# Nanobody edits along a strand of a DUF4406 protein

The site on this DUF4406 domain-containing protein from Comamonadaceae posed a mixed chemical problem. A largely nonpolar strand lay among loops and helices bearing both greasy and charged side chains, so a binder had to cover hydrophobic surface while accommodating charges and polar backbone groups. The structures and outcomes described here were computed, not measured, so any effect on binding is at best a plausible prediction.

Target sequence: MSGRIYIAGPMTGLPDLNFPAFHAEAQRLRAAGWHVENPAEINPDPAAGWEACMRKDIARLVLCDAICLLPGWSRSRGASIEHFVAVHLGLAVIYHEPPTAQALQFSRSI

Starting nanobody (VHH): EVQLVESGGGLVQAGGSLRLSCVASGITISNANMAWYRQPPGNERDWVATIAKRLIIYADSVKGRFTVSRDNAKNTLYLQMNSLEPEDTATYYCWDNRYMIWGQGTLVTVSS

This is the structural model for those sequences.
Amino acid sequence: MSGRIYIAGPMTGLPDLNFPAFHAEAQRLRAAGWHVENPAEINPDPAAGWEACMRKDIARLVLCDAICLLPGWSRSRGASIEHFVAVHLGLAVIYHEPPTAQALQFSRSI
Amino acid sequence: EVQLVESGGGLVQAGGSLRLSCVASGITISNANMAWYRQPPGNERDWVATIAKRLIIYADSVKGRFTVSRDNAKNTLYLQMNSLEPEDTATYYCWDNRYMIWGQGTLVTVSS
Repeated sequence: MSGRIYIAGPMTGLPDLNFPAFHAEAQRLRAAGWHVENPAEINPDPAAGWEACMRKDIARLVLCDAICLLPGWSRSRGASIEHFVAVHLGLAVIYHEPPTAQALQFSRSI
Repeated sequence: EVQLVESGGGLVQAGGSLRLSCVASGITISNANMAWYRQPPGNERDWVATIAKRLIIYADSVKGRFTVSRDNAKNTLYLQMNSLEPEDTATYYCWDNRYMIWGQGTLVTVSS
């Protein structure tokens, strides 16, 4: 069975909401045979509210086998929440940027 | 106390093979979300491979050459490295995602 993978990373405050980084990673993972959940595709409208986007994103995330964390994820509130969920649901976790102890603090506190 | 201890590193010529071991204590690894990372000299730690209950994922740079496996009886995670290249020279680290801990690392040097 091909696995399903979710991409998490920072968007708010970055050029083009960092969509190019999400799309590039989605392309790489799809070429490798993954079913990819890409938040830039799930929520393409920048005017949509943060909570509405997060609800759609989390609904997709909980069905995945893995989460792929883009650079800068730990400085994003949304990606940090998704990391917390993924860790506690036992998803495979891939860090493109090595996590620091401080970056992991939120997910350990529970 | 949860600990990860890597071993099996050393000097090898290009084209050679090595098998790294990561012995875990304080946890059972049979379904654990674990990974291998590597840190080339003077560079940041890079992801190599991840193993979880139902899947194994490799970085593109090692796919087809490296294989992750585990021996539940020995509570040990392995990284079989074949067709080694000088660019594979790094300290290799074992990672456990649940406890968010690193091992101390094992140095692999690949000479041309």

Residues are numbered sequentially along each chain, not by an antibody scheme. In the starting model, the binder's three CDR loops and part of its framework gathered around the target's Ala92–Tyr95 strand. Each variant was built on the current lead and compared with it, beginning with this design.

## R54S+L55Y

The CDR2 pair R54S+L55Y ranked worse than the starting design. Binder Arg54 had formed a salt bridge with target Asp65, while Leu55 lay against target Trp34 and Asp65. The variant could not be placed reliably on the target. Losing the charge or fitting in a rigid ring may have been responsible, but neither edit was tested alone.

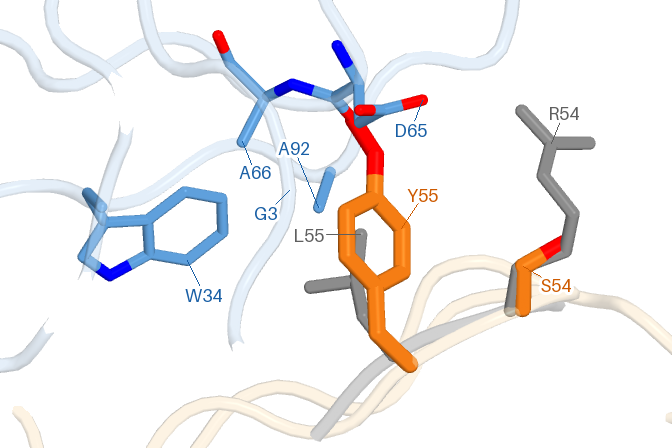
R54S+L55Y near target Trp34, Asp65 and Ala92, with old side chains in gray, new ones in orange and target residues in blue. Only one of the repeated predictions is pictured each time, with dashes for its possible hydrogen bonds; the text follows the consensus of the predictions, so the two can differ.

## N33M+I101Y

Combining N33M in CDR1 with I101Y in CDR3 was expected to hurt badly. Binder Asn33 had hydrogen-bonded to the backbone of target Leu91 and touched Ala92, whereas binder Ile101 had no consistent partner. No dependable complex emerged. Methionine lacks the amide that made the hydrogen bond, a plausible cost, although the tyrosine may also have contributed.

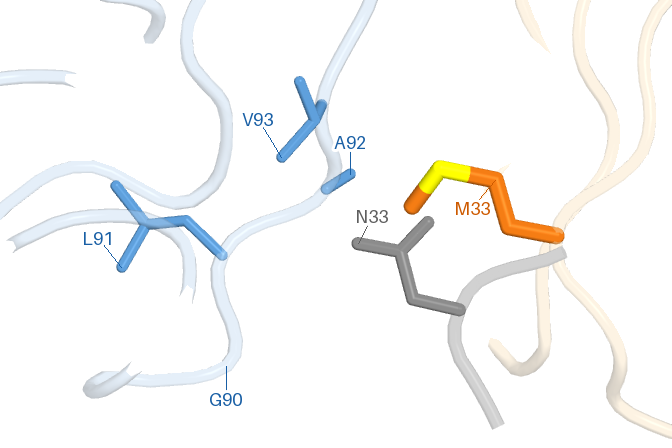
N33M beside target Gly90, Leu91, Ala92 and Val93.

## N97A

The single CDR3 edit N97A ranked worse. Binder Asn97 had rested on target Val93, but alanine only grazed Val87. In CDR2, Thr50 gained contact with target Ala92, while Leu55 lost target Trp34 and Ile57 lost target Ile94. The shorter side chain apparently gave up useful contact with the strand and let the binder shift.

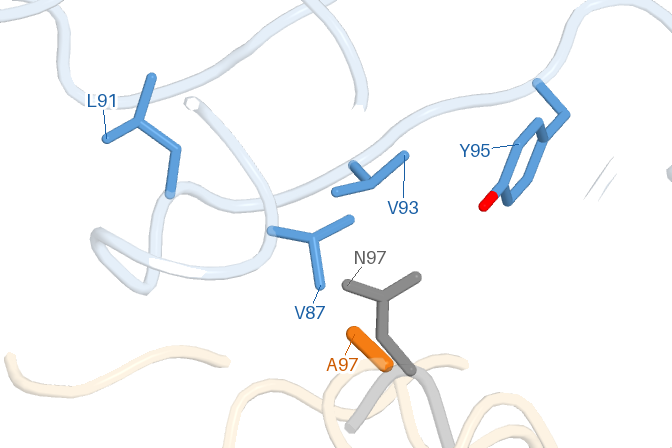
N97A with target Val87, Leu91, Val93 and Tyr95.

## T50I+N97Y

With T50I in CDR2 and N97Y in CDR3, the variant ranked far worse. Binder Thr50 had only skimmed target Ala92, Val93 and Ile94, and Asn97 had sat against target Val93. The new arrangement was too uncertain to read. A tyrosine ring may have crowded the strand, but this pair could not separate the two effects.

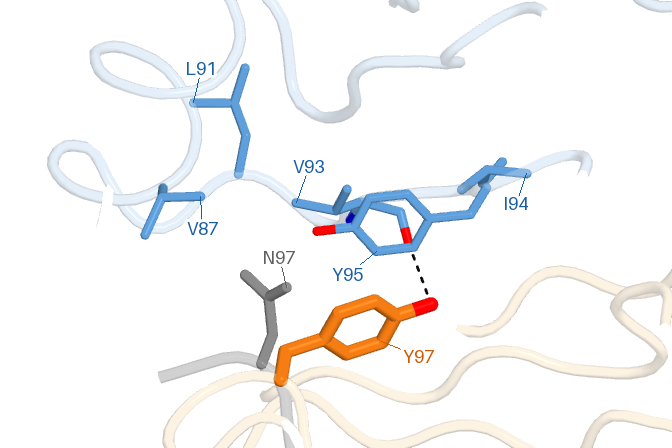
N97Y next to target Val87, Val93, Ile94 and Tyr95.

## A52F+M100E

A52F+M100E was expected to hurt considerably. In CDR2, Ala52 had just reached target Ala92. In CDR3, Met100 had spread across target Val87, Leu104, Ser107 and Arg108, with its backbone hydrogen-bonded to Arg108. The variant added bulk at one position and charge at the other, and without a trustworthy model neither could be singled out.

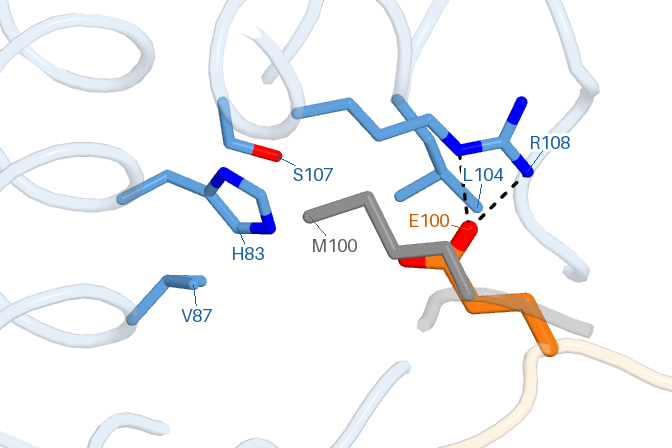
M100E among target His83, Val87, Leu104, Ser107 and Arg108.

## T50D+I57V

The CDR2 edits T50D+I57V together ranked far worse. Binder Thr50 had lightly touched the target strand, and Ile57 had covered target Trp34 and Ile94. Their replacements could not be located with confidence. Burying aspartate against nonpolar surface would probably be costly, and the shorter valine may have offered less contact.

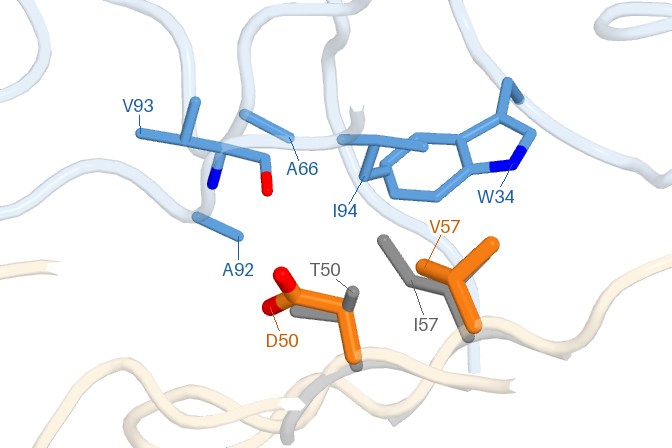
T50D+I57V by target Trp34, Ala92, Val93 and Ile94.

## I57M

I57M left the ranking about level and was not kept. Methionine at this CDR2 position preserved isoleucine's contacts with target Trp34 and Ile94 and also reached Ile5. The position seemed to tolerate a longer, flexible hydrophobic chain, but the added contact brought no evident advantage.

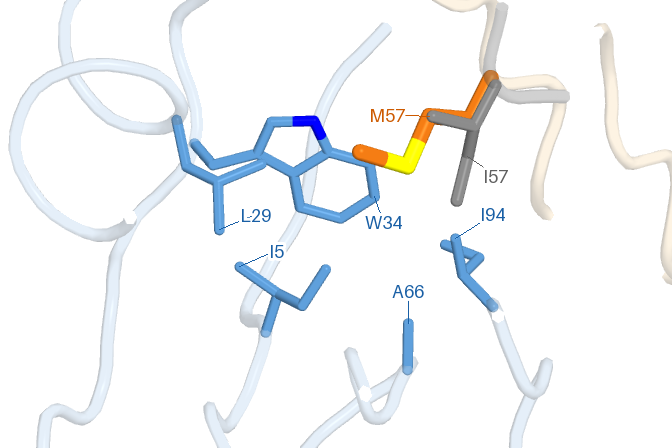
I57M surrounded by target Ile5, Leu29, Trp34 and Ile94.

## N33W+N97S

The variant carrying N33W+N97S ranked far worse. It replaced both the CDR1 asparagine bonded to the backbone of target Leu91 and the CDR3 asparagine lying on target Val93. Its placement was unresolved. Tryptophan may have been too large for a spot so near the target backbone, and serine too short to cover the valine.

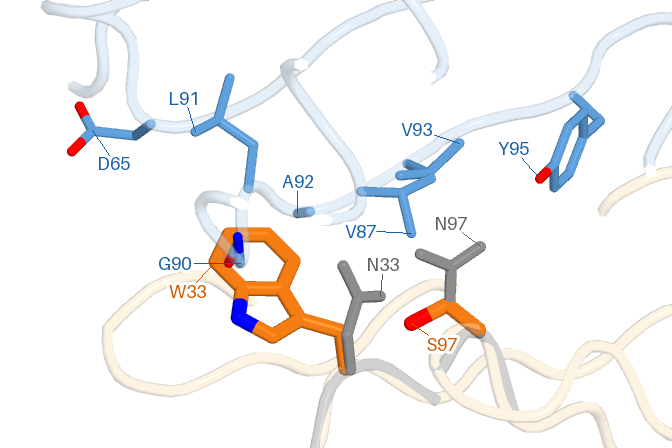
N33W+N97S laid onto the earlier design's pose, near target Gly90, Leu91 and Val93.

## N33R+I57V

N33R in CDR1, joined by I57V in CDR2, was expected to hurt. The original residues had supplied the hydrogen bond to target Leu91 and nonpolar contact with target Trp34 and Ile94, respectively. No reliable geometry showed what survived. Arginine can donate hydrogen bonds, but its length may have prevented it from standing in for asparagine.

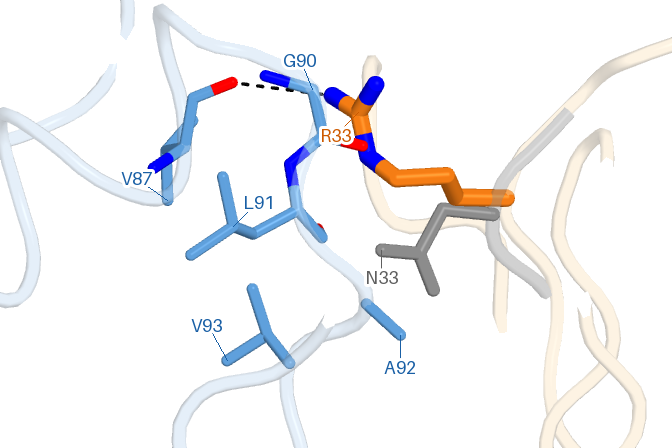
N33R alongside target Val87, Gly90, Leu91 and Ala92.

## N33H+A52V

Pairing N33H with A52V ranked far worse, so the starting design remained the current lead. Binder Asn33 had bonded to target Leu91, and both it and Ala52 had bordered target Ala92. Enlarging these CDR1 and CDR2 residues together may have crowded that stretch, though the prediction was too uncertain to show it.

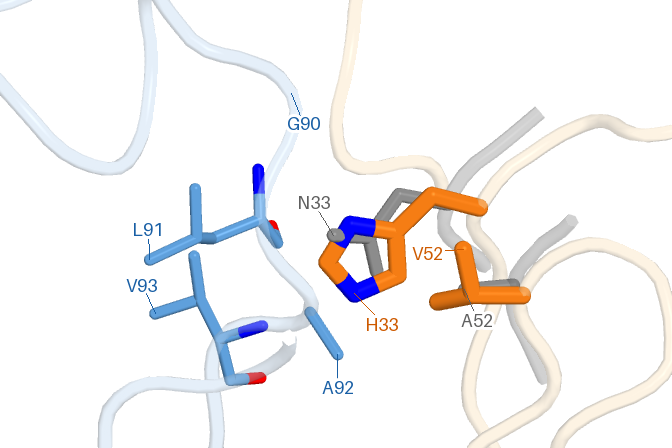
N33H+A52V along target Gly90 through Val93.

## T50I+A52N

T50I+A52N, both in CDR2, ranked better and became the current lead. Where threonine had merely brushed the strand, binder Ile50 settled against target Ala92 and Ile94. Binder Asn52 hydrogen-bonded to the backbone of target Gly90, which alanine's methyl group could not do. These gains apparently outweighed the loss of framework Tyr37's hydrogen bond to target Tyr95 and of binder Ile57's contact with target Ile94.

Credit belonged to the pair. The result also suggested that T50I+N97Y had suffered from the tyrosine or from that particular combination.

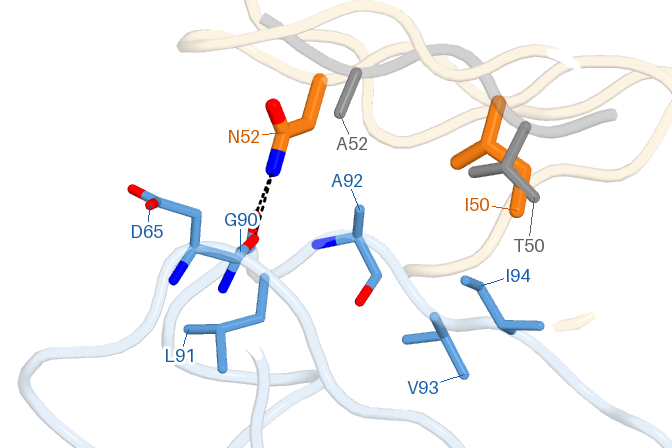
T50I+A52N with target Gly90, Ala92 and Ile94.

## N97Q

On the new lead, N97Q was expected to make little difference and was not carried forward. The longer CDR3 amide stayed on target Val93 and added hydrogen bonds to the backbones of Leu91 and Val93. Binder Tyr37 and Ile57 picked up target Tyr95 and Ile94, respectively. However, binder Asn52 lost its bond to target Gly90 and binder Trp95 left target Pro99, so gains and losses may have cancelled.

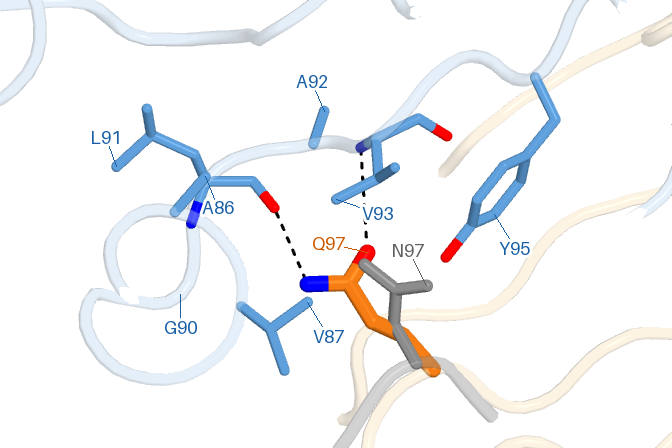
N97Q near target Val87, Gly90, Leu91 and Val93.

## M100E

Made alone on the current lead, M100E ranked far better and was adopted. This CDR3 position traded methionine's broad contact and a backbone hydrogen bond for a salt bridge with target Arg108, while still touching Leu104. Binder Trp95 lost contact with target Tyr95 and Leu104.

Pairing a carboxylate with the helix's arginine seemed to be worth more than the surrendered packing. The earlier A52F+M100E result therefore probably reflected the phenylalanine or the different CDR2 background.

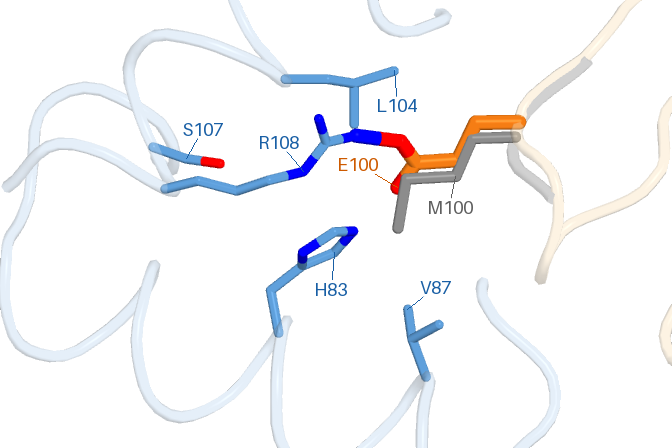
M100E beside target Val87, Leu104 and Arg108.

## L55M+R98M

L55M+R98M was expected to help, and both edits entered the current lead. In CDR2, Met55 kept leucine's contacts with target Trp34 and Asp65. In CDR3, Arg98 had scarcely met target Val87, whereas Met98 lay against both Val87 and His88. An uncharged, flexible chain plausibly suited that helical surface better, although neither edit's contribution was isolated.

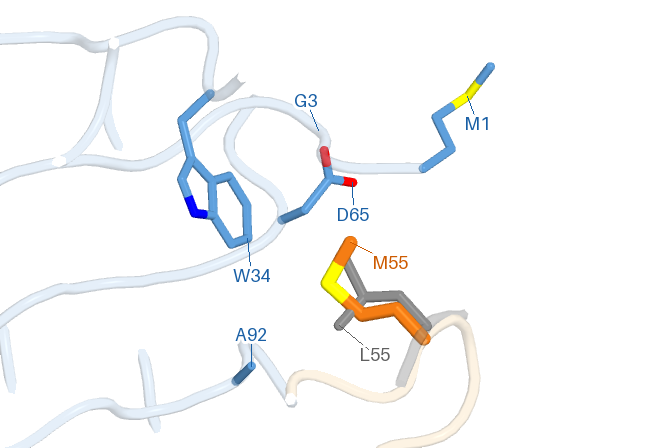
L55M with target Met1, Gly3, Trp34 and Asp65.

## I57Y+E100D

Introducing I57Y+E100D gave a far worse ranking. Ile57 in CDR2 had leaned on target Trp34, and Glu100 in CDR3 had engaged target Leu104 and Arg108. The variant found no convincing position on the target. Aspartate kept the charge but may have lacked the reach, or tyrosine may have been too bulky beside the tryptophan.

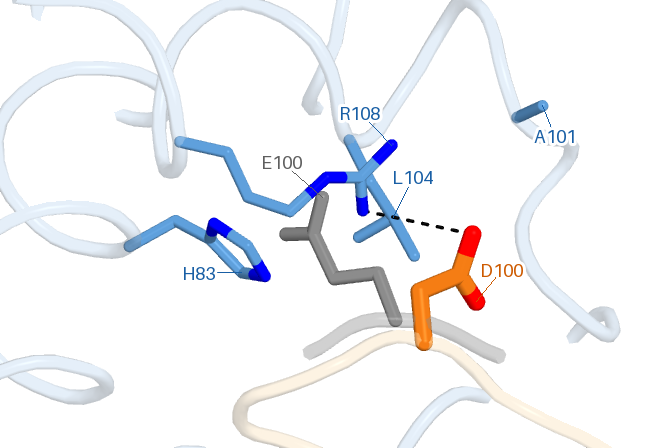
E100D near target His83, Ala101, Leu104 and Arg108.

## E100Y

By itself, E100Y was expected to hurt greatly. The CDR3 tyrosine touched target His83, Val87, Leu104, Ser107 and Arg108, a wider patch than glutamate had covered, but it could not form the salt bridge. Together with the methionine comparison, this implied that charge pairing mattered more here than coverage.

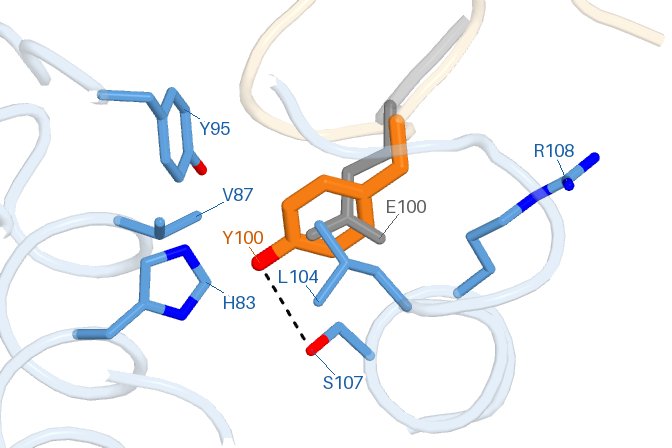
E100Y among target His83, Val87, Leu104 and Arg108.

## N33L+N97T

N33L+N97T ranked far worse than the current lead. In CDR1, Leu33 contacted target Val87 and Gly90 in place of the hydrogen bond to Leu91. In CDR3, Thr97 retained contact with target Val93. Binder Glu100 also lost its salt bridge to target Arg108, suggesting that the pair had disturbed the fit beyond the edited positions.

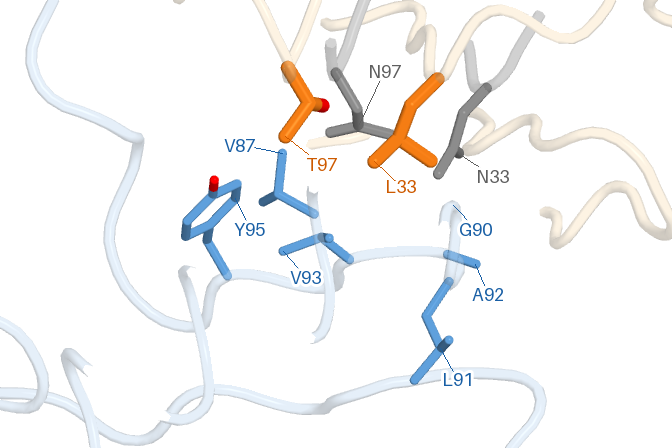
N33L+N97T beside target Val87, Gly90, Leu91 and Val93.

## The resulting design: T50I+A52N+L55M+R98M+M100E

The best design overall carried T50I+A52N+L55M+R98M+M100E. It ranked far better than the start, and its interface was predicted with confidence.

Final sequence: EVQLVESGGGLVQAGGSLRLSCVASGITISNANMAWYRQPPGNERDWVAIINKRMIIYADSVKGRFTVSRDNAKNTLYLQMNSLEPEDTATYYCWDNMYEIWGQGTLVTVSS

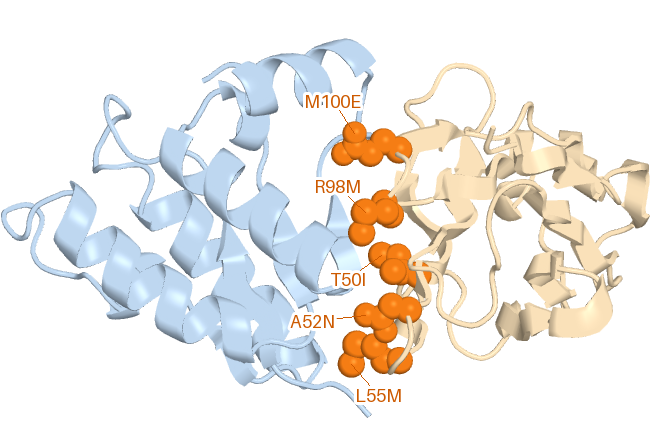
The whole final complex, with the target pale blue, the binder pale orange and side chains that differ from the start as orange spheres.

## What this target wants from a binder

The predictions most clearly favored glutamate at binder position 100, paired with target Arg108. Near the strand they favored short amides: binder Asn33 and Asn52 bonded to the backbones of target Leu91 and Gly90, and Asn97 rested on target Val93, where glutamine did about as well.

Around these, the preferred designs used nonaromatic hydrophobic side chains. Binder Ile50 covered target Ala92 and Ile94, Met98 met target Val87 and His88, and Met55 and Ile57 shared target Trp34. The unedited binder residues Tyr37, Arg45, Trp47, Trp95 and Trp102 completed the final interface against target Ile94, Pro98, Pro99 and Leu104.

The predictions argued against giving up the salt bridge at binder position 100 for broader contact, or trimming position 97 to alanine. Replacing Asn33, placing aspartate at 50 or 100, and adding aromatic rings at 52, 55, 57 or 97 also looked best avoided, although each of those was seen only alongside a second edit.